A binder for this site on the RanBP2-type domain-containing protein from Vibrionaceae must fit two chemically different surfaces at once. One is a helix that mixes small, hydrophobic and charged side chains; the other is a stretch of strand and loop where aromatic rings lie among acidic and amide groups. The problem is to bury the nonpolar surface without depriving its polar neighbours of partners.

Target sequence: MSLVQVYSASNSLEAHSLKGMLESEGIEVILKGESLSSATGELPADVMAVTLWVASEREAVARKALDTYEAQSSTVWLCGACQEENGGNFEICWQCGTPRAEIE

Starting sequence of the 76-residue, three-helix minibinder: HNYEREKKRLINMAFPAMYYIIKRLIISEKIKEILLEEFRKKIKKVKGLGYKKLEKELVKIFLEQKKIVEEIAKNQ

Modelled complex:
Amino acid sequence: MSLVQVYSASNSLEAHSLKGMLESEGIEVILKGESLSSATGELPADVMAVTLWVASEREAVARKALDTYEAQSSTVWLCGACQEENGGNFEICWQCGTPRAEIE
Amino acid sequence: HNYEREKKRLINMAFPAMYYIIKRLIISEKIKEILLEEFRKKIKKVKGLGYKKLEKELVKIFLEQKKIVEEIAKNQ
């Protein structure tokens, strides 16, 4: 099995979030660099990113899912019920569970 | 120095990812709602923290919830 890098996450939360989403679609993900936060003084500063790796057979599917995530991650919407800010890639408010109020 | 927008970005990484994982499970919709509500409660308890602490706590609660979700899926 050969692994290819498909994403470089800016932090561990992003890395684990994406790993969980890909795994829910049946794509196994290996994270590299995650333990750096506990050992940062021992590694070069330019090796601080957590990277996501998949089997080469899964590269196309994984990249497509990640492109969708990136395309939606920069938008936000406000919940009509509780006014909380939510990411544009989801249809339910994280704070209160009210569906995105969109019609028009 | 106000990191409120960056802190919201962290939550908008974690919750949508967990929502996606839970919604794809083959389990009852009632259980999905309970899992999502439990995760919401965990986020609400930590959202007032500063950015660095919030990031670490969100990783912790995300992995905790993911483990619970995986245990439930395994037993189905």

All structures and binding effects described here are computed predictions, not experimental findings. Each mutant is compared with the parent sequence, meaning the best design up to that point.

## Mutant 1: A17G

Binder Ala17, in helix 1, rests against target Ser17 and Met21. Engineered into the starting sequence, A17G is predicted to tighten binding, and it is carried forward. The binder backbone at positions 13, 14 and 17 now hydrogen-bonds to target Ser17, suggesting that removing the methyl group lets the helices approach more closely.

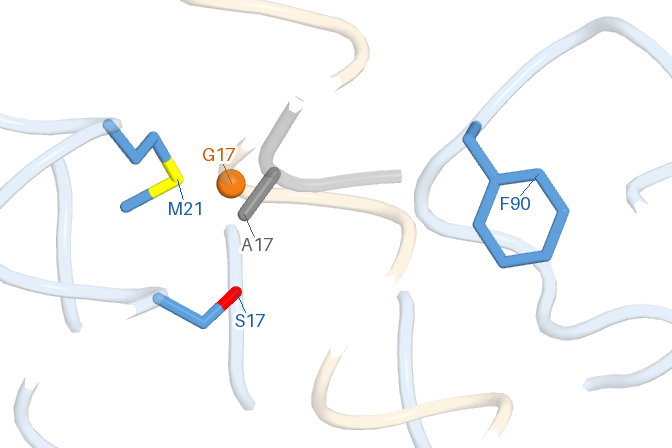
A17G beside target Ser17, Met21 and Phe90, with the old side chain gray, the new one orange and target residues blue. Throughout, dashed lines are the polar contacts of just the one model drawn; the text counts only contacts that most of the models share.

## Mutant 2: I21F, F62Y, N75Q

Binder Ile21 in helix 1 touches target Gly20; in helix 3, Phe62 covers target His16 and Ser17, while Asn75 makes no lasting contact. The predicted effect of these substitutions is much weaker binding. Phe21 only grazes target Gly20, and Tyr62 and Gly17 lose target Ser17. The added bulk may hold the helices apart.

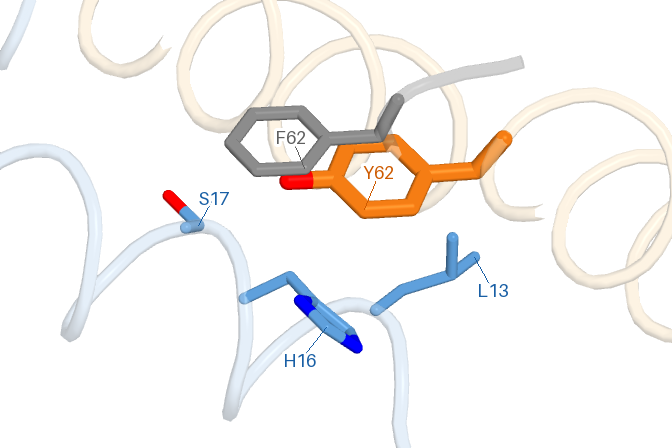
F62Y with target Leu13, His16 and Ser17.

## Mutant 3: M13R, L63K

Binder Met13 lies against target Glu14, and Leu63 in helix 3 against target His16. Adding M13R and L63K should make predicted binding much weaker. Arg13 forms a salt bridge with target Glu14, and Lys63 keeps the histidine contact. Partly burying these charges may cost more than the ion pair repays.

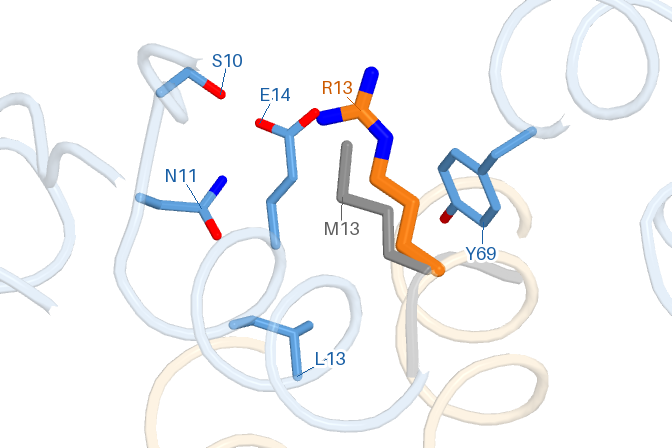
M13R with target Asn11, Leu13 and Glu14.

## Mutant 4: K66R

Binder Lys66, in helix 3, forms a salt bridge with target Glu23. In the parent sequence, K66R is predicted to loosen binding greatly. Arginine retains the bridge, and the scattered changes elsewhere do not explain so large a loss.

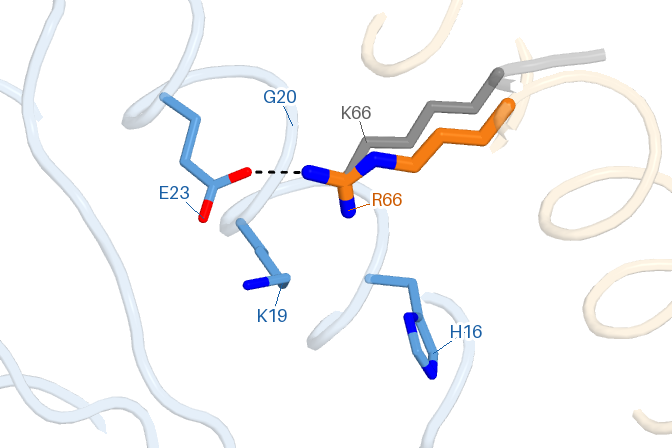
K66R with target Lys19, Gly20 and Glu23.

## Mutant 5: A14N, E55P

Binder Ala14 touches target Leu13 and bonds through its backbone to target Ser17; Glu55 in helix 3 meets target Asn11. The expected effect of A14N with E55P is far weaker binding. No reliable bound arrangement emerges. An amide beside a leucine and a proline within a helix are both plausible causes.

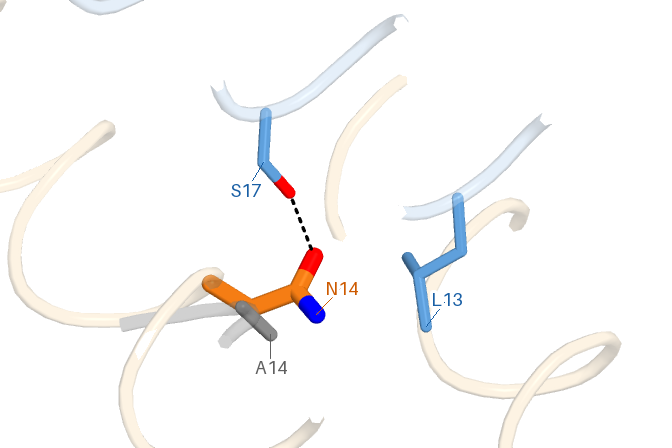
A14N with target Leu13 and Ser17.

## Mutant 6: M13I

Binder Met13 contacts target Glu14 and, through its backbone, target Ser17. Introducing M13I is expected to weaken binding. Isoleucine additionally reaches target Leu13, but the backbone hydrogen bonds to target Ser17 disappear. In this background, its branched side chain may hinder the close approach of helix 1.

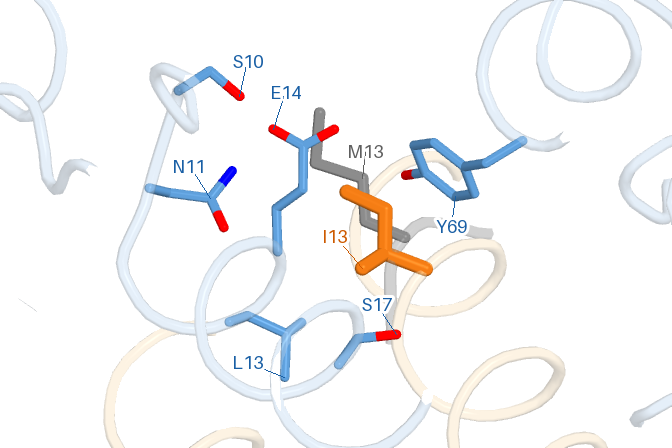
M13I with target Leu13, Glu14 and Ser17.

## Mutant 7: F15Y, I21Y

Binder Phe15, in helix 1, nestles among target Phe90, Ile92 and Trp94, while Ile21 faces target Gly20. Together, F15Y and I21Y loosen modelled binding greatly. Tyr15 loses target Ile92, and Tyr21 shifts to target Ser24. A hydroxyl may suit the hydrophobic cluster poorly, or a ring may be too large at position 21, as mutant 2 also suggests.

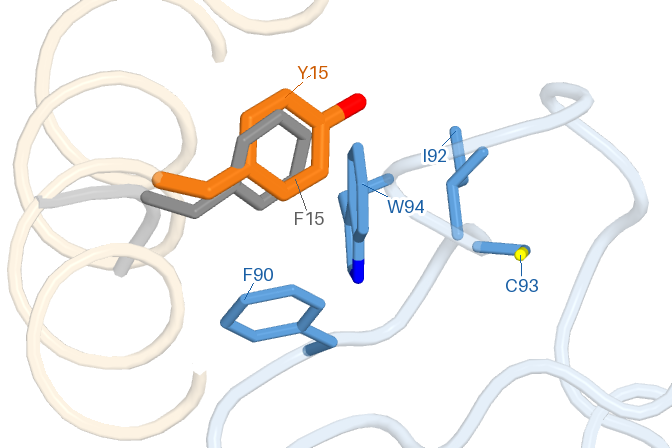
F15Y with target Phe90, Ile92 and Trp94.

## Mutant 8: N12R, P16W

In helix 1, binder Asn12 touches target Asn86 and Phe90 and hydrogen-bonds to the backbone of target Gly87; Pro16 meets target Asn89 and Phe90. The predicted result of N12R with P16W is weaker binding. Arg12 pairs with target Glu85, and Trp16 extends to target Ser17, Leu18, Met21 and Tyr69. However, Gly17 loses its bond to target Ser17, so the indole may act as a wedge.

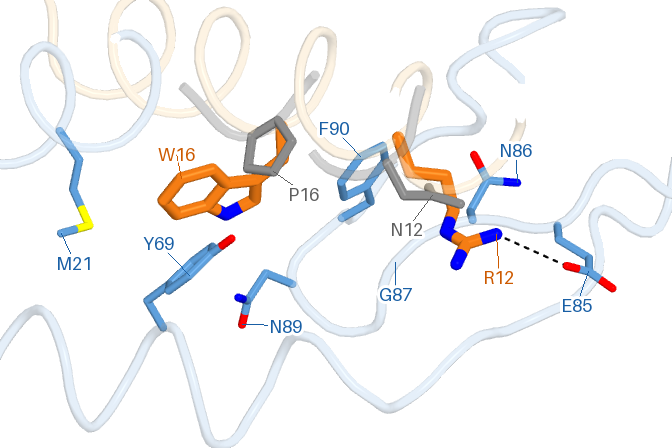
P16W and N12R with target Met21, Tyr69, Glu85 and Phe90.

## Mutant 9: G17D, Y19H, F62K

Binder Gly17 bonds to target Ser17, Tyr19 lies along target Phe90, Glu91 and Ile92, and Phe62 covers target His16 and Ser17. Adding these substitutions is expected to make binding much weaker. The binder can no longer be placed with confidence, perhaps because charged groups now occupy closely packed positions.

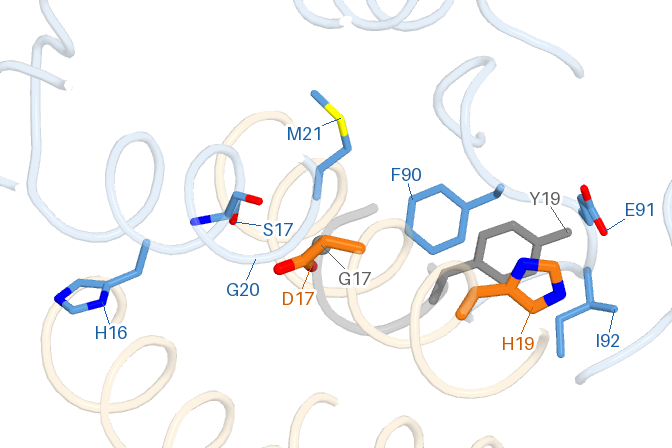
Y19H and G17D with target Ser17, Met21, Phe90 and Ile92.

## Mutant 10: A14L, F15M

Binder Ala14 adjoins target Leu13, and Phe15 contacts target Phe90, Ile92 and Trp94. Built into the parent sequence, A14L and F15M are predicted to leave binding about the same, and they are not retained. Leu14 keeps the alanine's contacts, while Met15 holds both aromatic partners but loses target Ile92. Flexible methionine may partly mimic the ring, although compensation by Leu14 cannot be excluded.

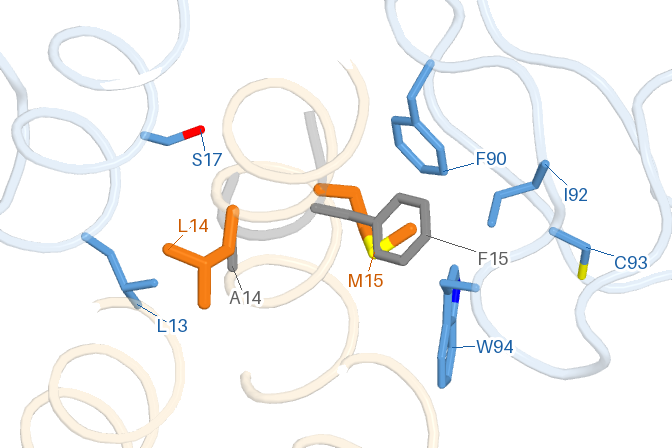
F15M and A14L with target Leu13, Phe90, Ile92 and Trp94.

## Mutant 11: N12L, M13I, K56R

Binder Asn12 meets target Asn86, Gly87 and Phe90, and Met13 meets target Glu14 and Ser17; Lys56 in helix 3 has no persistent partner. The predicted effect of these substitutions is stronger binding, and all three enter the parent sequence. Leu12 gives up the hydrogen bond to target Gly87 but keeps the other contacts. Ile13 adds target Leu13 and, unlike in mutant 6, retains its backbone bond, while Arg56 remains unengaged. A nonpolar residue beside target Phe90 is a plausible source of the gain, but N12L is not tested alone.

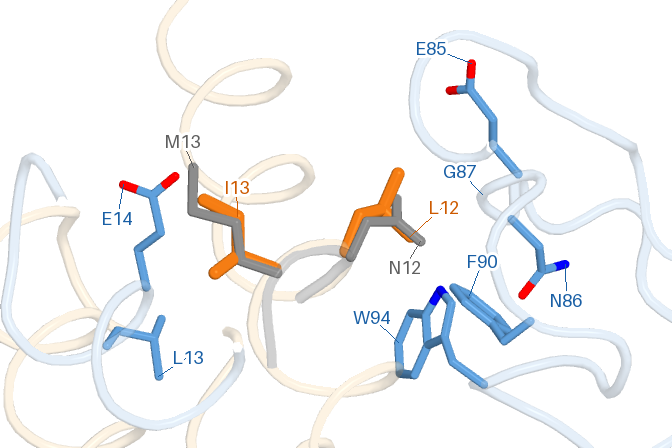
N12L and M13I with target Leu13, Glu14, Asn86 and Phe90.

## Mutant 12: F15L

Binder Phe15 spans target Phe90, Ile92 and Trp94. Adding F15L is expected to make binding much weaker. Leucine reaches only the tryptophan, and binder Leu36 and Ile43 in helix 2 also lose their contacts with this loop. Hydrophobicity alone appears insufficient without the reach of phenylalanine or methionine.

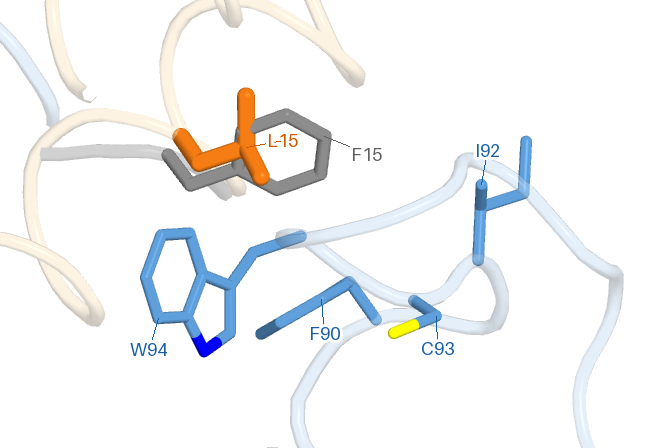
F15L with target Phe90, Ile92 and Trp94.

## Mutant 13: I13L, L58A, F62M

Binder Ile13 and Leu58 converge on target Leu13 from helices 1 and 3, and Phe62 lies over target His16 and Ser17. Engineered together, these substitutions are predicted to loosen binding severely. The modelled complex is too uncertain to assign contacts, but shortening Leu58 and removing the ring could erode the surface that cradles the target helix.

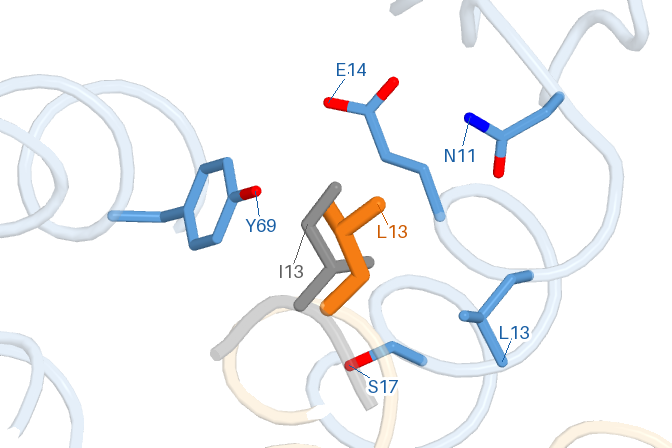
Binder I13L with target Leu13, Glu14 and Ser17.

## Mutant 14: F62Y

Binder Phe62 sits against target His16 and Ser17. The expected effect of F62Y alone is weaker binding. Tyrosine keeps these contacts and adds a hydrogen bond to the backbone of target His16, which may not repay the cost of stripping water from the hydroxyl.

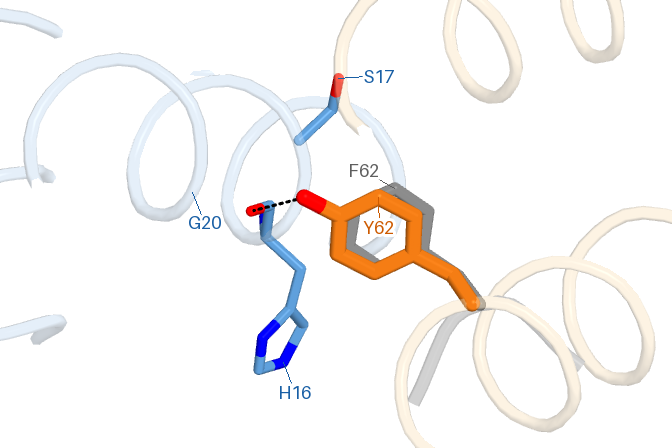
F62Y with target His16, Ser17 and Gly20.

## Mutant 15: I13Q, Y19M, V59M

Binder Ile13 touches target Leu13 and Glu14, Tyr19 touches target Phe90 and Ile92, and Val59 in helix 3 touches target Ser12 and Leu13. Introducing these substitutions is predicted to weaken binding greatly. Gln13 trades target Leu13 for hydrogen bonds to target Ser10 and Asn11, Met19 loses target Ile92, and Met59 gains target His16. The lost hydrophobic contacts may outweigh the additions.

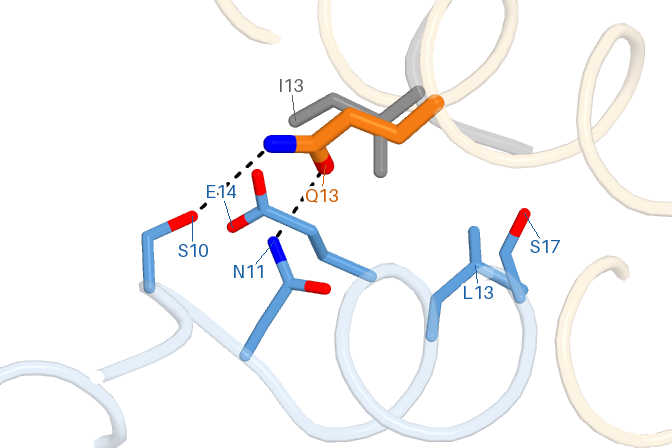
I13Q with target Ser10, Asn11, Leu13 and Glu14.

## Mutant 16: I13V, V59I, F62Y

Binder Ile13 and Val59 both touch target Leu13, and Phe62 meets target His16 and Ser17. In the parent sequence, this combination loosens computed binding greatly. Each position keeps its partners, and Tyr62 again bonds to the backbone of target His16. F62Y probably contributes, given mutant 14, but the contacts do not explain the larger loss.

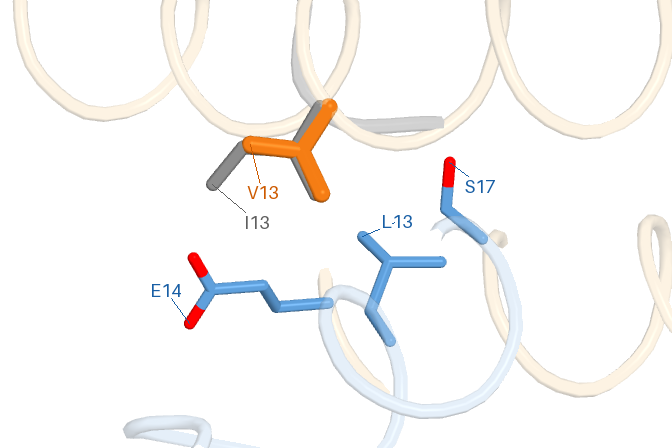
I13V with target Leu13, Glu14 and Ser17.

## Mutant 17: I11W, G17L, K47V

Binder Ile11 touches target Trp94, Gly17 bonds to target Ser17, and the loop residue Lys47 bonds to target Gln95. The expected effect of these substitutions is much weaker binding. Trp11 keeps its partner, and Val47 disengages. Leu17 contacts target Ser17, Leu18, Met21 and Tyr69, but the backbone bonds to that serine vanish. As mutant 1 suggests, a side chain here may force the helices apart.

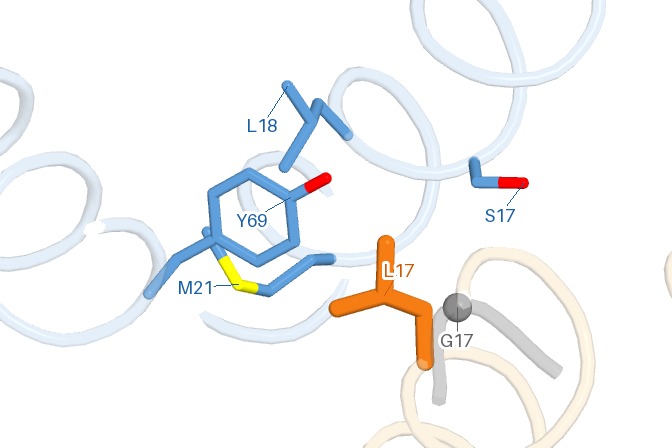
G17L with target Ser17, Leu18, Met21 and Tyr69.

## Mutant 18: P16G, K66R

Binder Pro16 touches target Tyr69, Asn89 and Phe90, while Lys66 pairs with target Glu23 close to the like charge of target Lys19. Adding P16G and K66R is predicted to make binding tighter, and both are carried forward. The Gly16 backbone hydrogen-bonds to target Tyr69, and Arg66 keeps the salt bridge while lying against target Gly20 and Glu23. Since K66R alone is strongly unfavourable in an earlier parent sequence, a closer approach at Gly16 is the likelier cause, though the backgrounds differ.

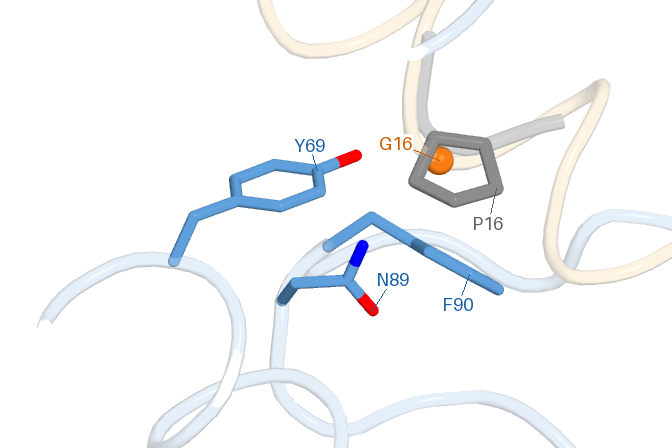
P16G with target Tyr69, Asn89 and Phe90.

## Mutant 19: K44I, K47E

Binder Lys44 in helix 2 and Lys47 in the following loop both hydrogen-bond to target Gln95. Engineered into the parent sequence, K44I and K47E roughly preserve predicted binding and are not retained. Both new residues touch target Trp94, and this packing may offset the lost hydrogen bonds.

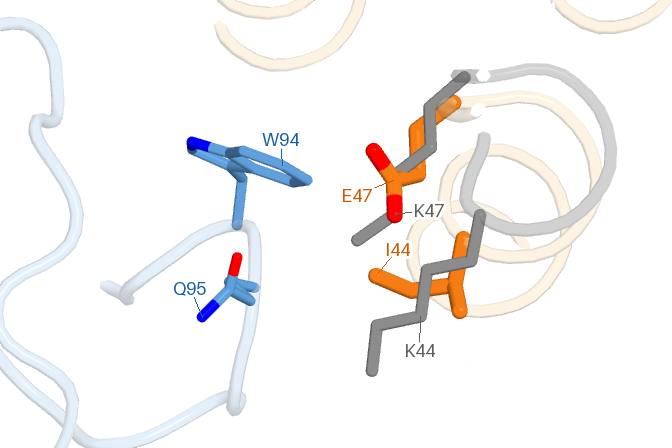
K44I and K47E with target Trp94 and Gln95.

## The resulting interface

The best design is mutant 18, which carries N12L, M13I, P16G, A17G, K56R and K66R. Its interface is modelled with confidence, and it is predicted to bind far better than the starting design.

Final sequence: HNYEREKKRLILIAFGGMYYIIKRLIISEKIKEILLEEFRKKIKKVKGLGYKKLERELVKIFLEQRKIVEEIAKNQ

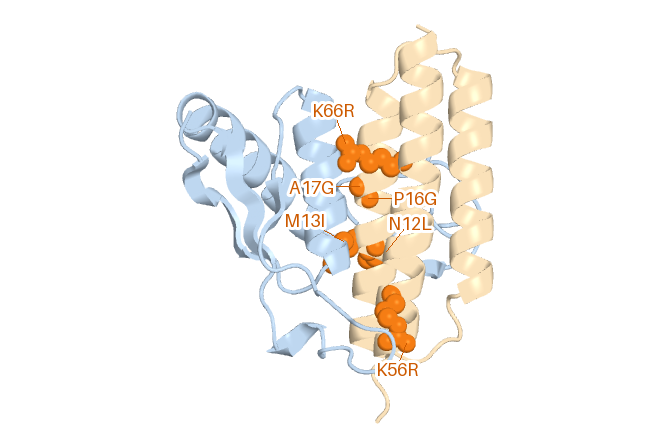
The final complex, with the target pale blue, the binder pale orange and side chains that differ from the start as orange spheres.

The predictions favour a first helix with glycine at positions 16 and 17, where the final backbone hydrogen-bonds to target Tyr69. Hydrophobic side chains surround this flat patch. On one side, binder Ile11, Leu12, Phe15 and Tyr19, supported by Leu36 and Ile43, cover target Phe90, Ile92 and Trp94; position 15 appears to need both reach and nonpolar character. On the other, binder Leu10, Ile13, Ala14, Leu58 and Val59 enclose target Leu13, while Phe62 covers target His16 and Ser17. At the rim, binder Arg24 and Arg66 pair with target Glu25 and Glu23, respectively, and binder positions 44 and 47 tolerate at least some change.

The predictions disfavour leucine at binder position 15 and tyrosine at 62. On the less direct evidence of combined substitutions, they also disfavour bulk at 16 and 17, aromatic rings at 21, and polar or charged side chains at 13 and 14. Overall, they favour close backbone approach and well-fitted nonpolar packing over additional side-chain hydrogen bonds or salt bridges.